# Mutating a nanobody against a BrnT family toxin

The target is a BrnT family toxin from Eggerthellaceae, possibly a single domain of the protein. The site combines helical residues rich in charge, a short loop, and strands that carry aromatic side chains.

Target sequence: MRFEYDQAKSKANLEKHGIDFEEGQRLWGDRNYIQFLVRCRGEERHGILARYGGAVWLAVITYRGSRTRIISIRKATAKEVSIYDKANNR

Starting nanobody: QVKLEESGGGLVQAGGSLRLSCAASGRTDSINVMGWFRQTPGKERELVAAIQIGTNSPHYADSVKGRFTISRDNAKSTVYLQMNSLKPEDTAVYYCAANTFSEPGWYWGPGTQVTVSS

Structure prediction before any mutation:
């Protein structure tokens, strides 16, 4: 999978959420990650819930041709962790 | 919970060097990122350098690239900031910071003053 992202946004994400978009690519190493459509105006966005380093994270992405553009990454909320767990424990 | 203890600040002339150290204790196995922020009076804290534990990958603010180097001692949960070619605009309180997998936000050290005189 090929990734792209805005370098300034990646640095801001590290400052705000403790993960940059290079490190965040490891979310796709979770064989149990789930993808879902996120409502957005204009370009479609998708959510990725994935486990990394003992925590569940939410990445927001968009697809551009063969590339995956990372828009933001943060730690999942308790409800999002529950969604991840249910999807993977069934 | 994580506790951070900094050392190495002080007064130095422009062009000089300092090395900051930060030791982490407590639940250090949950630490995802360690790094350094700095703050001058009247301004927000800014990220100076950070190292991501998972990839051992360093990050730097543009204003310090080529002059500052972050490193860590894996055995002791300690990070270092080597500050070379110091400029008066590097004068600030430097805070060690850690982000953990277990909760949002940063843990902060008490801060150490770095003063660069011309």

All structures and binding effects here come from computation, not from laboratory measurement. Numbering is sequential along each chain and follows no antibody scheme. Every mutation is in the nanobody, and each mutant is compared with the template, the best design so far.

## Asn99→Phe

Asn99, in CDR3, lies against the target's Gly18 and hydrogen-bonds to Lys75. What effect should Asn99→Phe have?

It is expected to enhance binding, and this mutant becomes the template. The ring rests on the target's His17, Gly18 and Lys75, and the nanobody's Phe101 gains a backbone hydrogen bond to Lys75. Covering the exposed backbone at Gly18 probably outweighs the loss of Asn99's hydrogen bond and some CDR1 contacts.

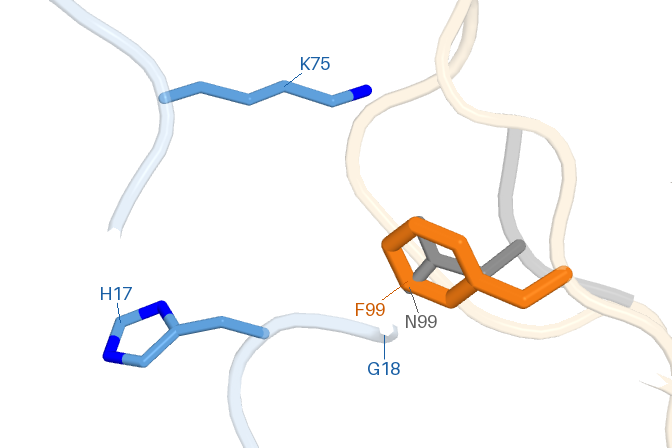
Asn99→Phe beside His17, Gly18 and Lys75, with the old side chain gray, the new one orange and target residues blue. Each close-up shows one of several predicted models, with close polar atoms joined by dashes; only those that persist from model to model count as bonds in the text.

## Gly54→Val

Gly54, in CDR2, hydrogen-bonds through its backbone to the target's Arg26. Is binding tighter or looser after Gly54→Val?

Much looser, by prediction, with no reliable bound arrangement. A branched side chain may crowd the target or strain the loop.

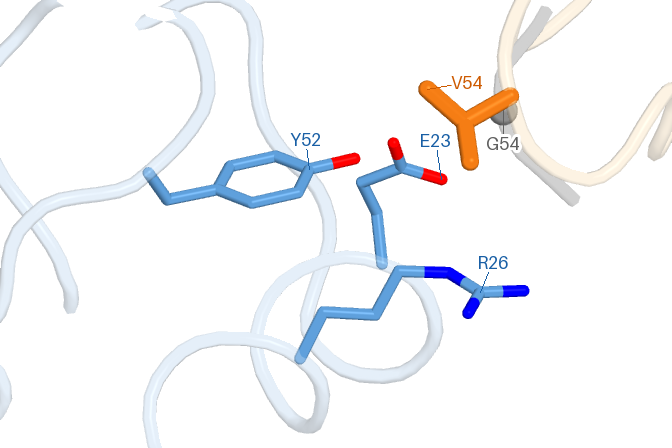
Gly54→Val with the target's Glu23, Arg26 and Tyr52.

## Phe99→Asp

Phe99 covers the target's His17, Gly18 and Lys75. How would Phe99→Asp change the interaction?

It is predicted to weaken it greatly, leaving the docking uncertain. Despite the nearby lysine, a charge is probably a poor substitute for the ring.

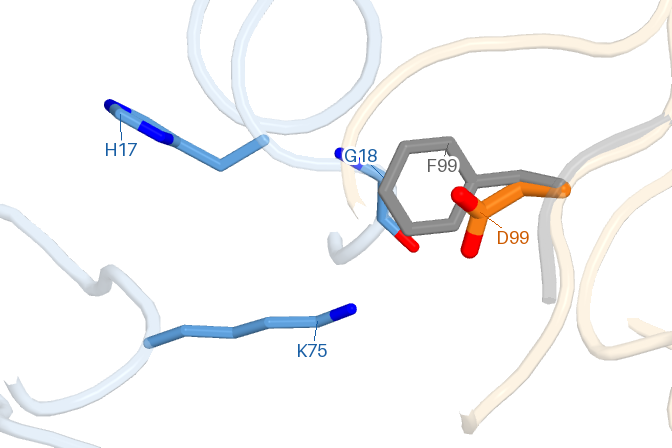
Phe99→Asp, overlaid on the template's pose, with the target's His17, Gly18 and Lys75.

## Gly54→Tyr

Gly54→Tyr puts a ring where the backbone meets the target's Arg26. Stronger binder, weaker binder or no change?

A far weaker binder is predicted, with no dependable fit. As with valine, there may be too little room.

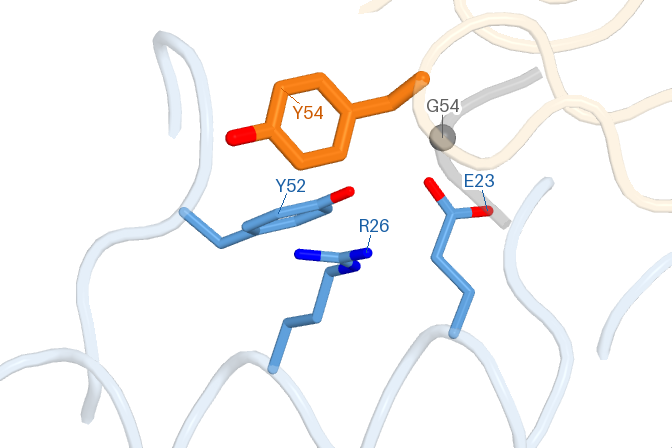
Gly54→Tyr with the target's Glu23, Arg26 and Tyr52.

## Phe101→Tyr

Phe101, in CDR3, nestles against the target's Ile19, Tyr52, Gly53 and Trp57, while its backbone bonds to Lys75. Does Phe101→Tyr help or harm?

It harms predicted binding, and the complex becomes uncertain. The added hydroxyl may lack space or a partner in this largely nonpolar patch.

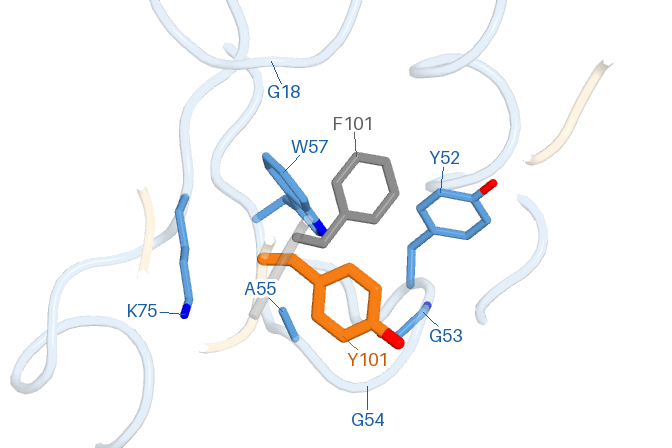
Phe101→Tyr among target residues including Tyr52, Gly53, Trp57 and Lys75.

## Phe101→His

Phe101→His offers a different ring to the patch around the target's Tyr52 and Trp57. What should we expect?

Binding is expected to diminish sharply, and no convincing complex emerges. Histidine is smaller and more polar, so it probably covers the patch less well.

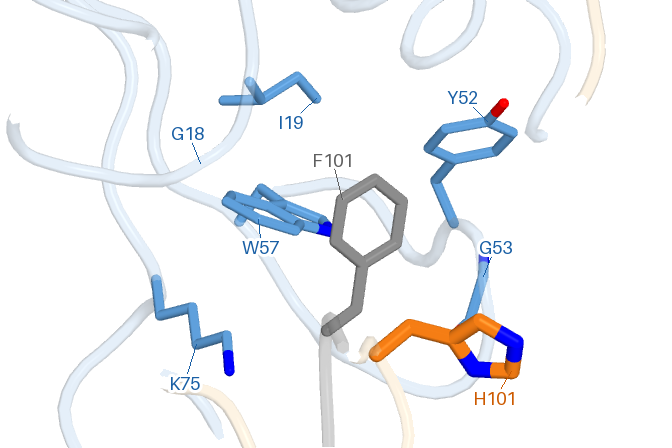
Phe101→His, overlaid on the template's pose, near the target's Ile19, Tyr52, Gly53 and Trp57.

## Thr55→Ile

Thr55, in CDR2, touches the target's Glu23 and makes a backbone hydrogen bond to it. Does Thr55→Ile tighten or loosen binding?

Predicted binding is much tighter, so Ile55 joins Phe99 in the template. It lies across the target's Glu22, Glu23 and Arg26, probably using the carbon stems of these charged residues as a nonpolar surface. Elsewhere, the nanobody's Leu47 regains contact with Leu14 and its Gln52 gains a hydrogen bond to Asp20, while Phe101 loses touch with Ile19.

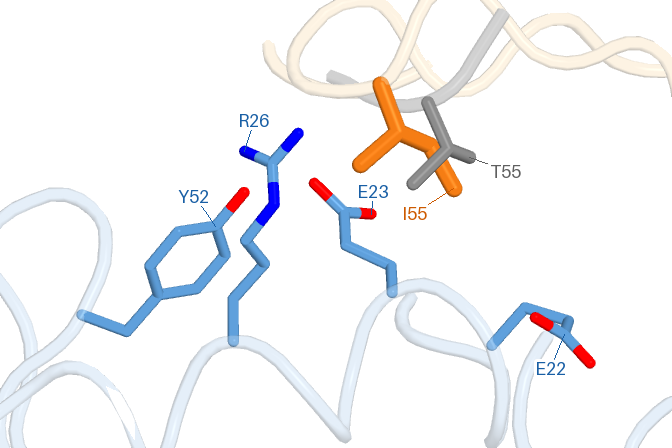
Thr55→Ile with the target's Glu22, Glu23, Arg26 and Tyr52.

## Phe99→Ser

In this template, Phe99 rests on the target's His17 and Gly18. What would Phe99→Ser do to the interaction?

It would weaken it greatly, according to a prediction that finds no clear docking. Serine is probably too short to cover the loop.

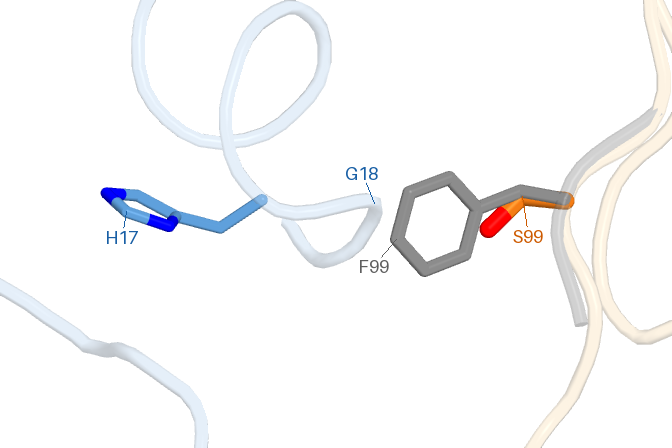
Phe99→Ser, overlaid on the template's pose, with the target's His17 and Gly18.

## Gly54→Ser

Gly54 still makes its backbone bond to the target's Arg26. Is the Gly54→Ser mutant stronger, weaker or unchanged?

Predicted binding is about unchanged, and the template keeps glycine. Serine hydrogen-bonds to the target's Glu23, Arg26 and Tyr52, so a small side chain seems to fit. Those bonds may only repay the cost of displacing water.

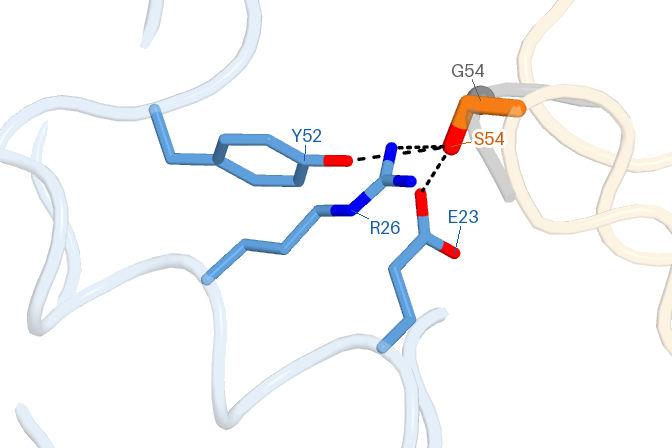
Gly54→Ser with the target's Glu23, Arg26 and Tyr52.

## Phe99→Arg

Phe99→Arg replaces the ring over the target's His17 and Gly18 with a long, positive side chain. Is that a help or a harm?

The predicted harm is large, with no trustworthy pose. Size alone appears insufficient, and the charge may sit badly near the target's Lys75.

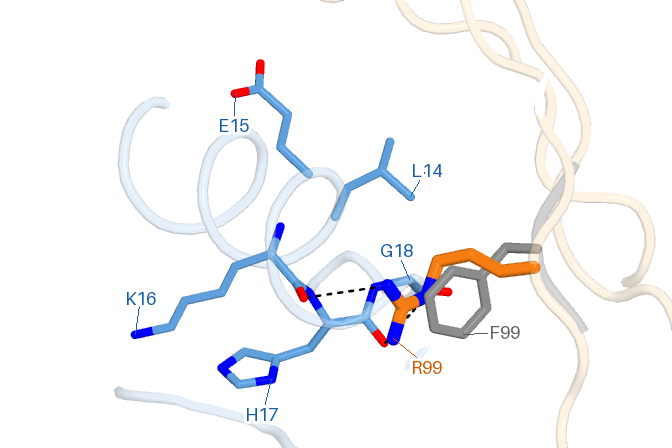
Phe99→Arg with target residues Leu14 through Gly18.

## Ala50→Leu

Ala50, in CDR2, only grazes the target's Leu14. What is the likely effect of Ala50→Leu?

It is expected to diminish binding greatly. Leu50 does press against Leu14, but the nanobody's Leu47 loses its own contact there. Its Gln52 also gives up packing and a backbone bond at the target's Asp20, while gaining a bond to Glu23. The extra bulk seems to displace well-placed neighbors.

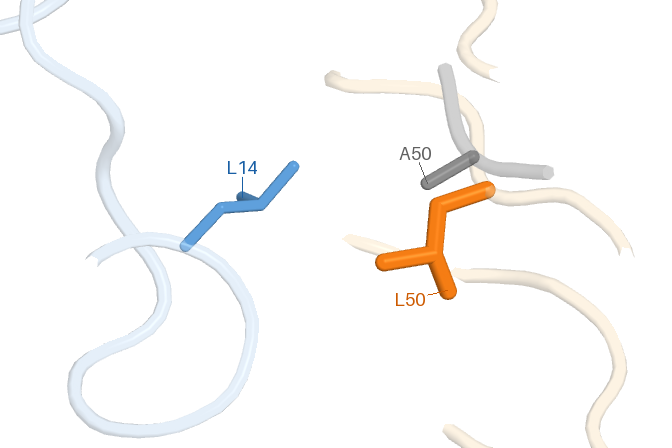
Ala50→Leu with the target's Leu14.

## Gln52→Glu

The nanobody's Gln52, in CDR2, touches the target's Leu14, Asp20 and Glu23, and hydrogen-bonds to the side chain and backbone of Asp20. Tighter or looser after Gln52→Glu?

Far looser, in the prediction, with no settled binding mode. Glutamate keeps the shape but loses the hydrogen-bond donor, and the target's acidic residues probably repel it.

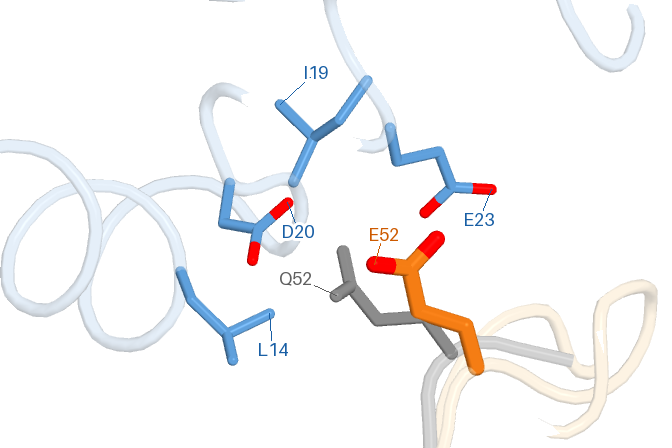
Gln52→Glu, overlaid on the template's pose, with the target's Leu14, Ile19, Asp20 and Glu23.

## Phe101→Ser

Phe101 now contacts the target's Tyr52, Gly53 and Trp57, and keeps its backbone bond to Lys75. How would Phe101→Ser alter binding?

It is predicted to weaken it severely, leaving the placement in doubt. Serine could still supply the backbone bond, which suggests that the ring itself matters.

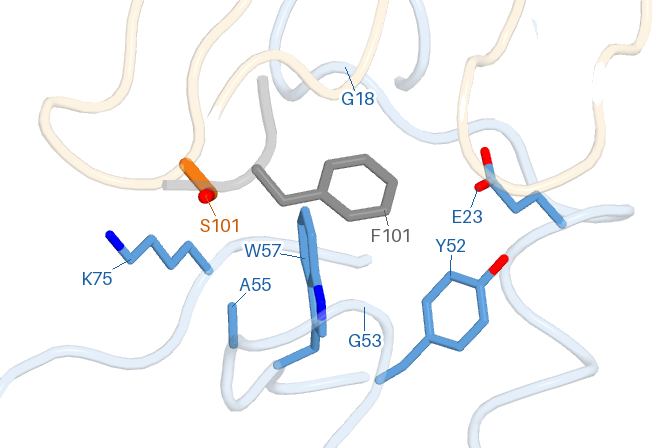
Phe101→Ser among target residues including Tyr52, Gly53, Trp57 and Lys75.

## Ala50→Phe

Ala50→Phe puts a ring where alanine just brushes the target's Leu14. Does that make a stronger binder, a weaker one or no difference?

A much weaker one is predicted, without a credible complex. Like leucine, phenylalanine probably overfills the space.

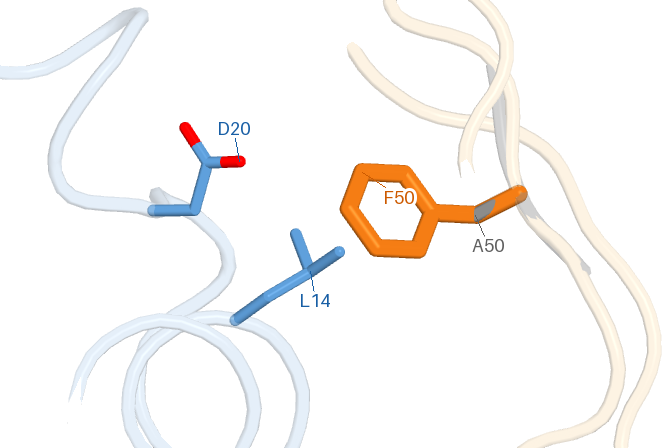
Ala50→Phe, overlaid on the template's pose, with the target's Leu14 and Asp20.

## Ser102→Asp

Ser102, in CDR3, makes only slight contact with the target's Lys75. Will Ser102→Asp help or hurt?

It hurts predicted binding badly, and no reliable pose appears. A salt bridge might seem possible, and the contacts do not explain the loss. Aspartate could disturb the loop, whose neighboring residues bond to Lys75 through their backbones.

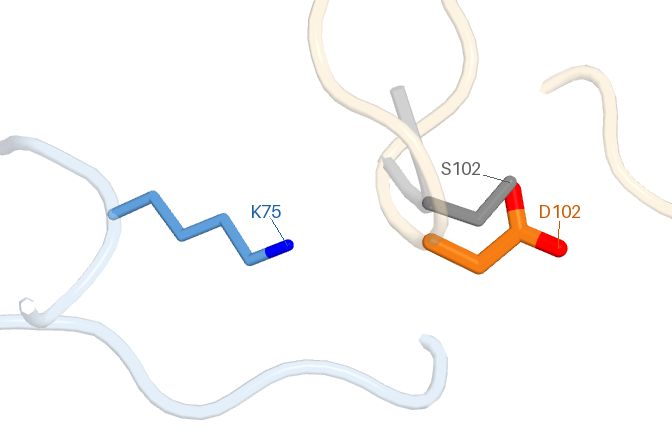
Ser102→Asp with the target's Lys75.

## Val33→Ser

Val33, in CDR1, leans on the target's Leu14. What effect do you expect from Val33→Ser?

Binding is expected to fall steeply, with the docking unresolved. A small polar residue probably leaves the leucine poorly covered.

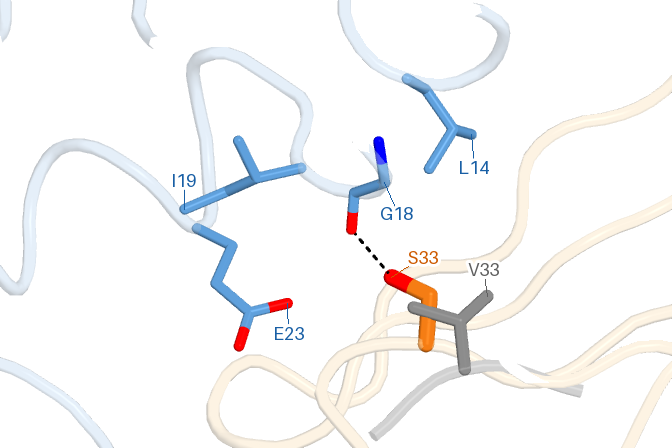
Val33→Ser with the target's Leu14, Gly18, Ile19 and Glu23.

## What this target wants from a binder

The best design carries Asn99→Phe and Thr55→Ile. It is predicted to bind far better than the starting nanobody, though confidence in its modelled interface is only moderate.

Best design: QVKLEESGGGLVQAGGSLRLSCAASGRTDSINVMGWFRQTPGKERELVAAIQIGINSPHYADSVKGRFTISRDNAKSTVYLQMNSLKPEDTAVYYCAAFTFSEPGWYWGPGTQVTVSS

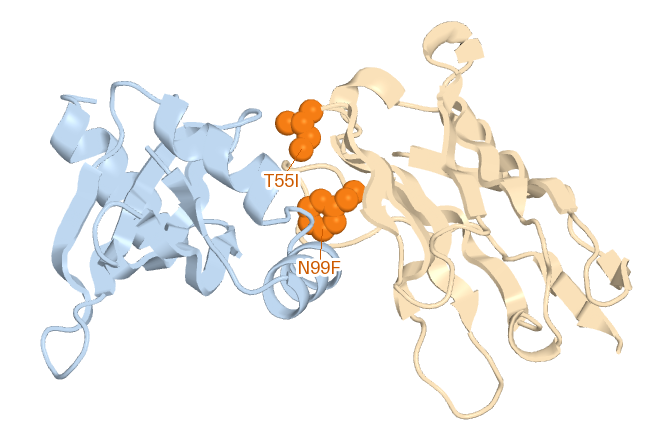
The whole complex, with the target pale blue, the nanobody pale orange and side chains that differ from the start as orange spheres.

The predictions favor nonpolar cover at several places on this charged site. In CDR3, phenylalanine at 99 covers the target's His17 and Gly18, and phenylalanine at 101 meets Tyr52, Gly53 and Trp57. Isoleucine at 55 lies along the target's Glu22, Glu23 and Arg26. Valine at 33 meets the target's Leu14, as do the nanobody's Leu47 and His59, which were not varied.

Among polar contacts, the predictions favor a neutral glutamine at 52 to bond with the target's Asp20. The modelled interface also keeps backbone bonds from positions 101 and 103 to the target's Lys75 and from 54 to Arg26. Small residues suit the apparently tight spots: alanine at 50, and glycine or serine at 54.

The predictions argue against bulk at 50 or 54, an acidic residue at 52 or 102, a charge at 99, and serine at 33, 99 or 101. At 101, even tyrosine and histidine fall short of phenylalanine.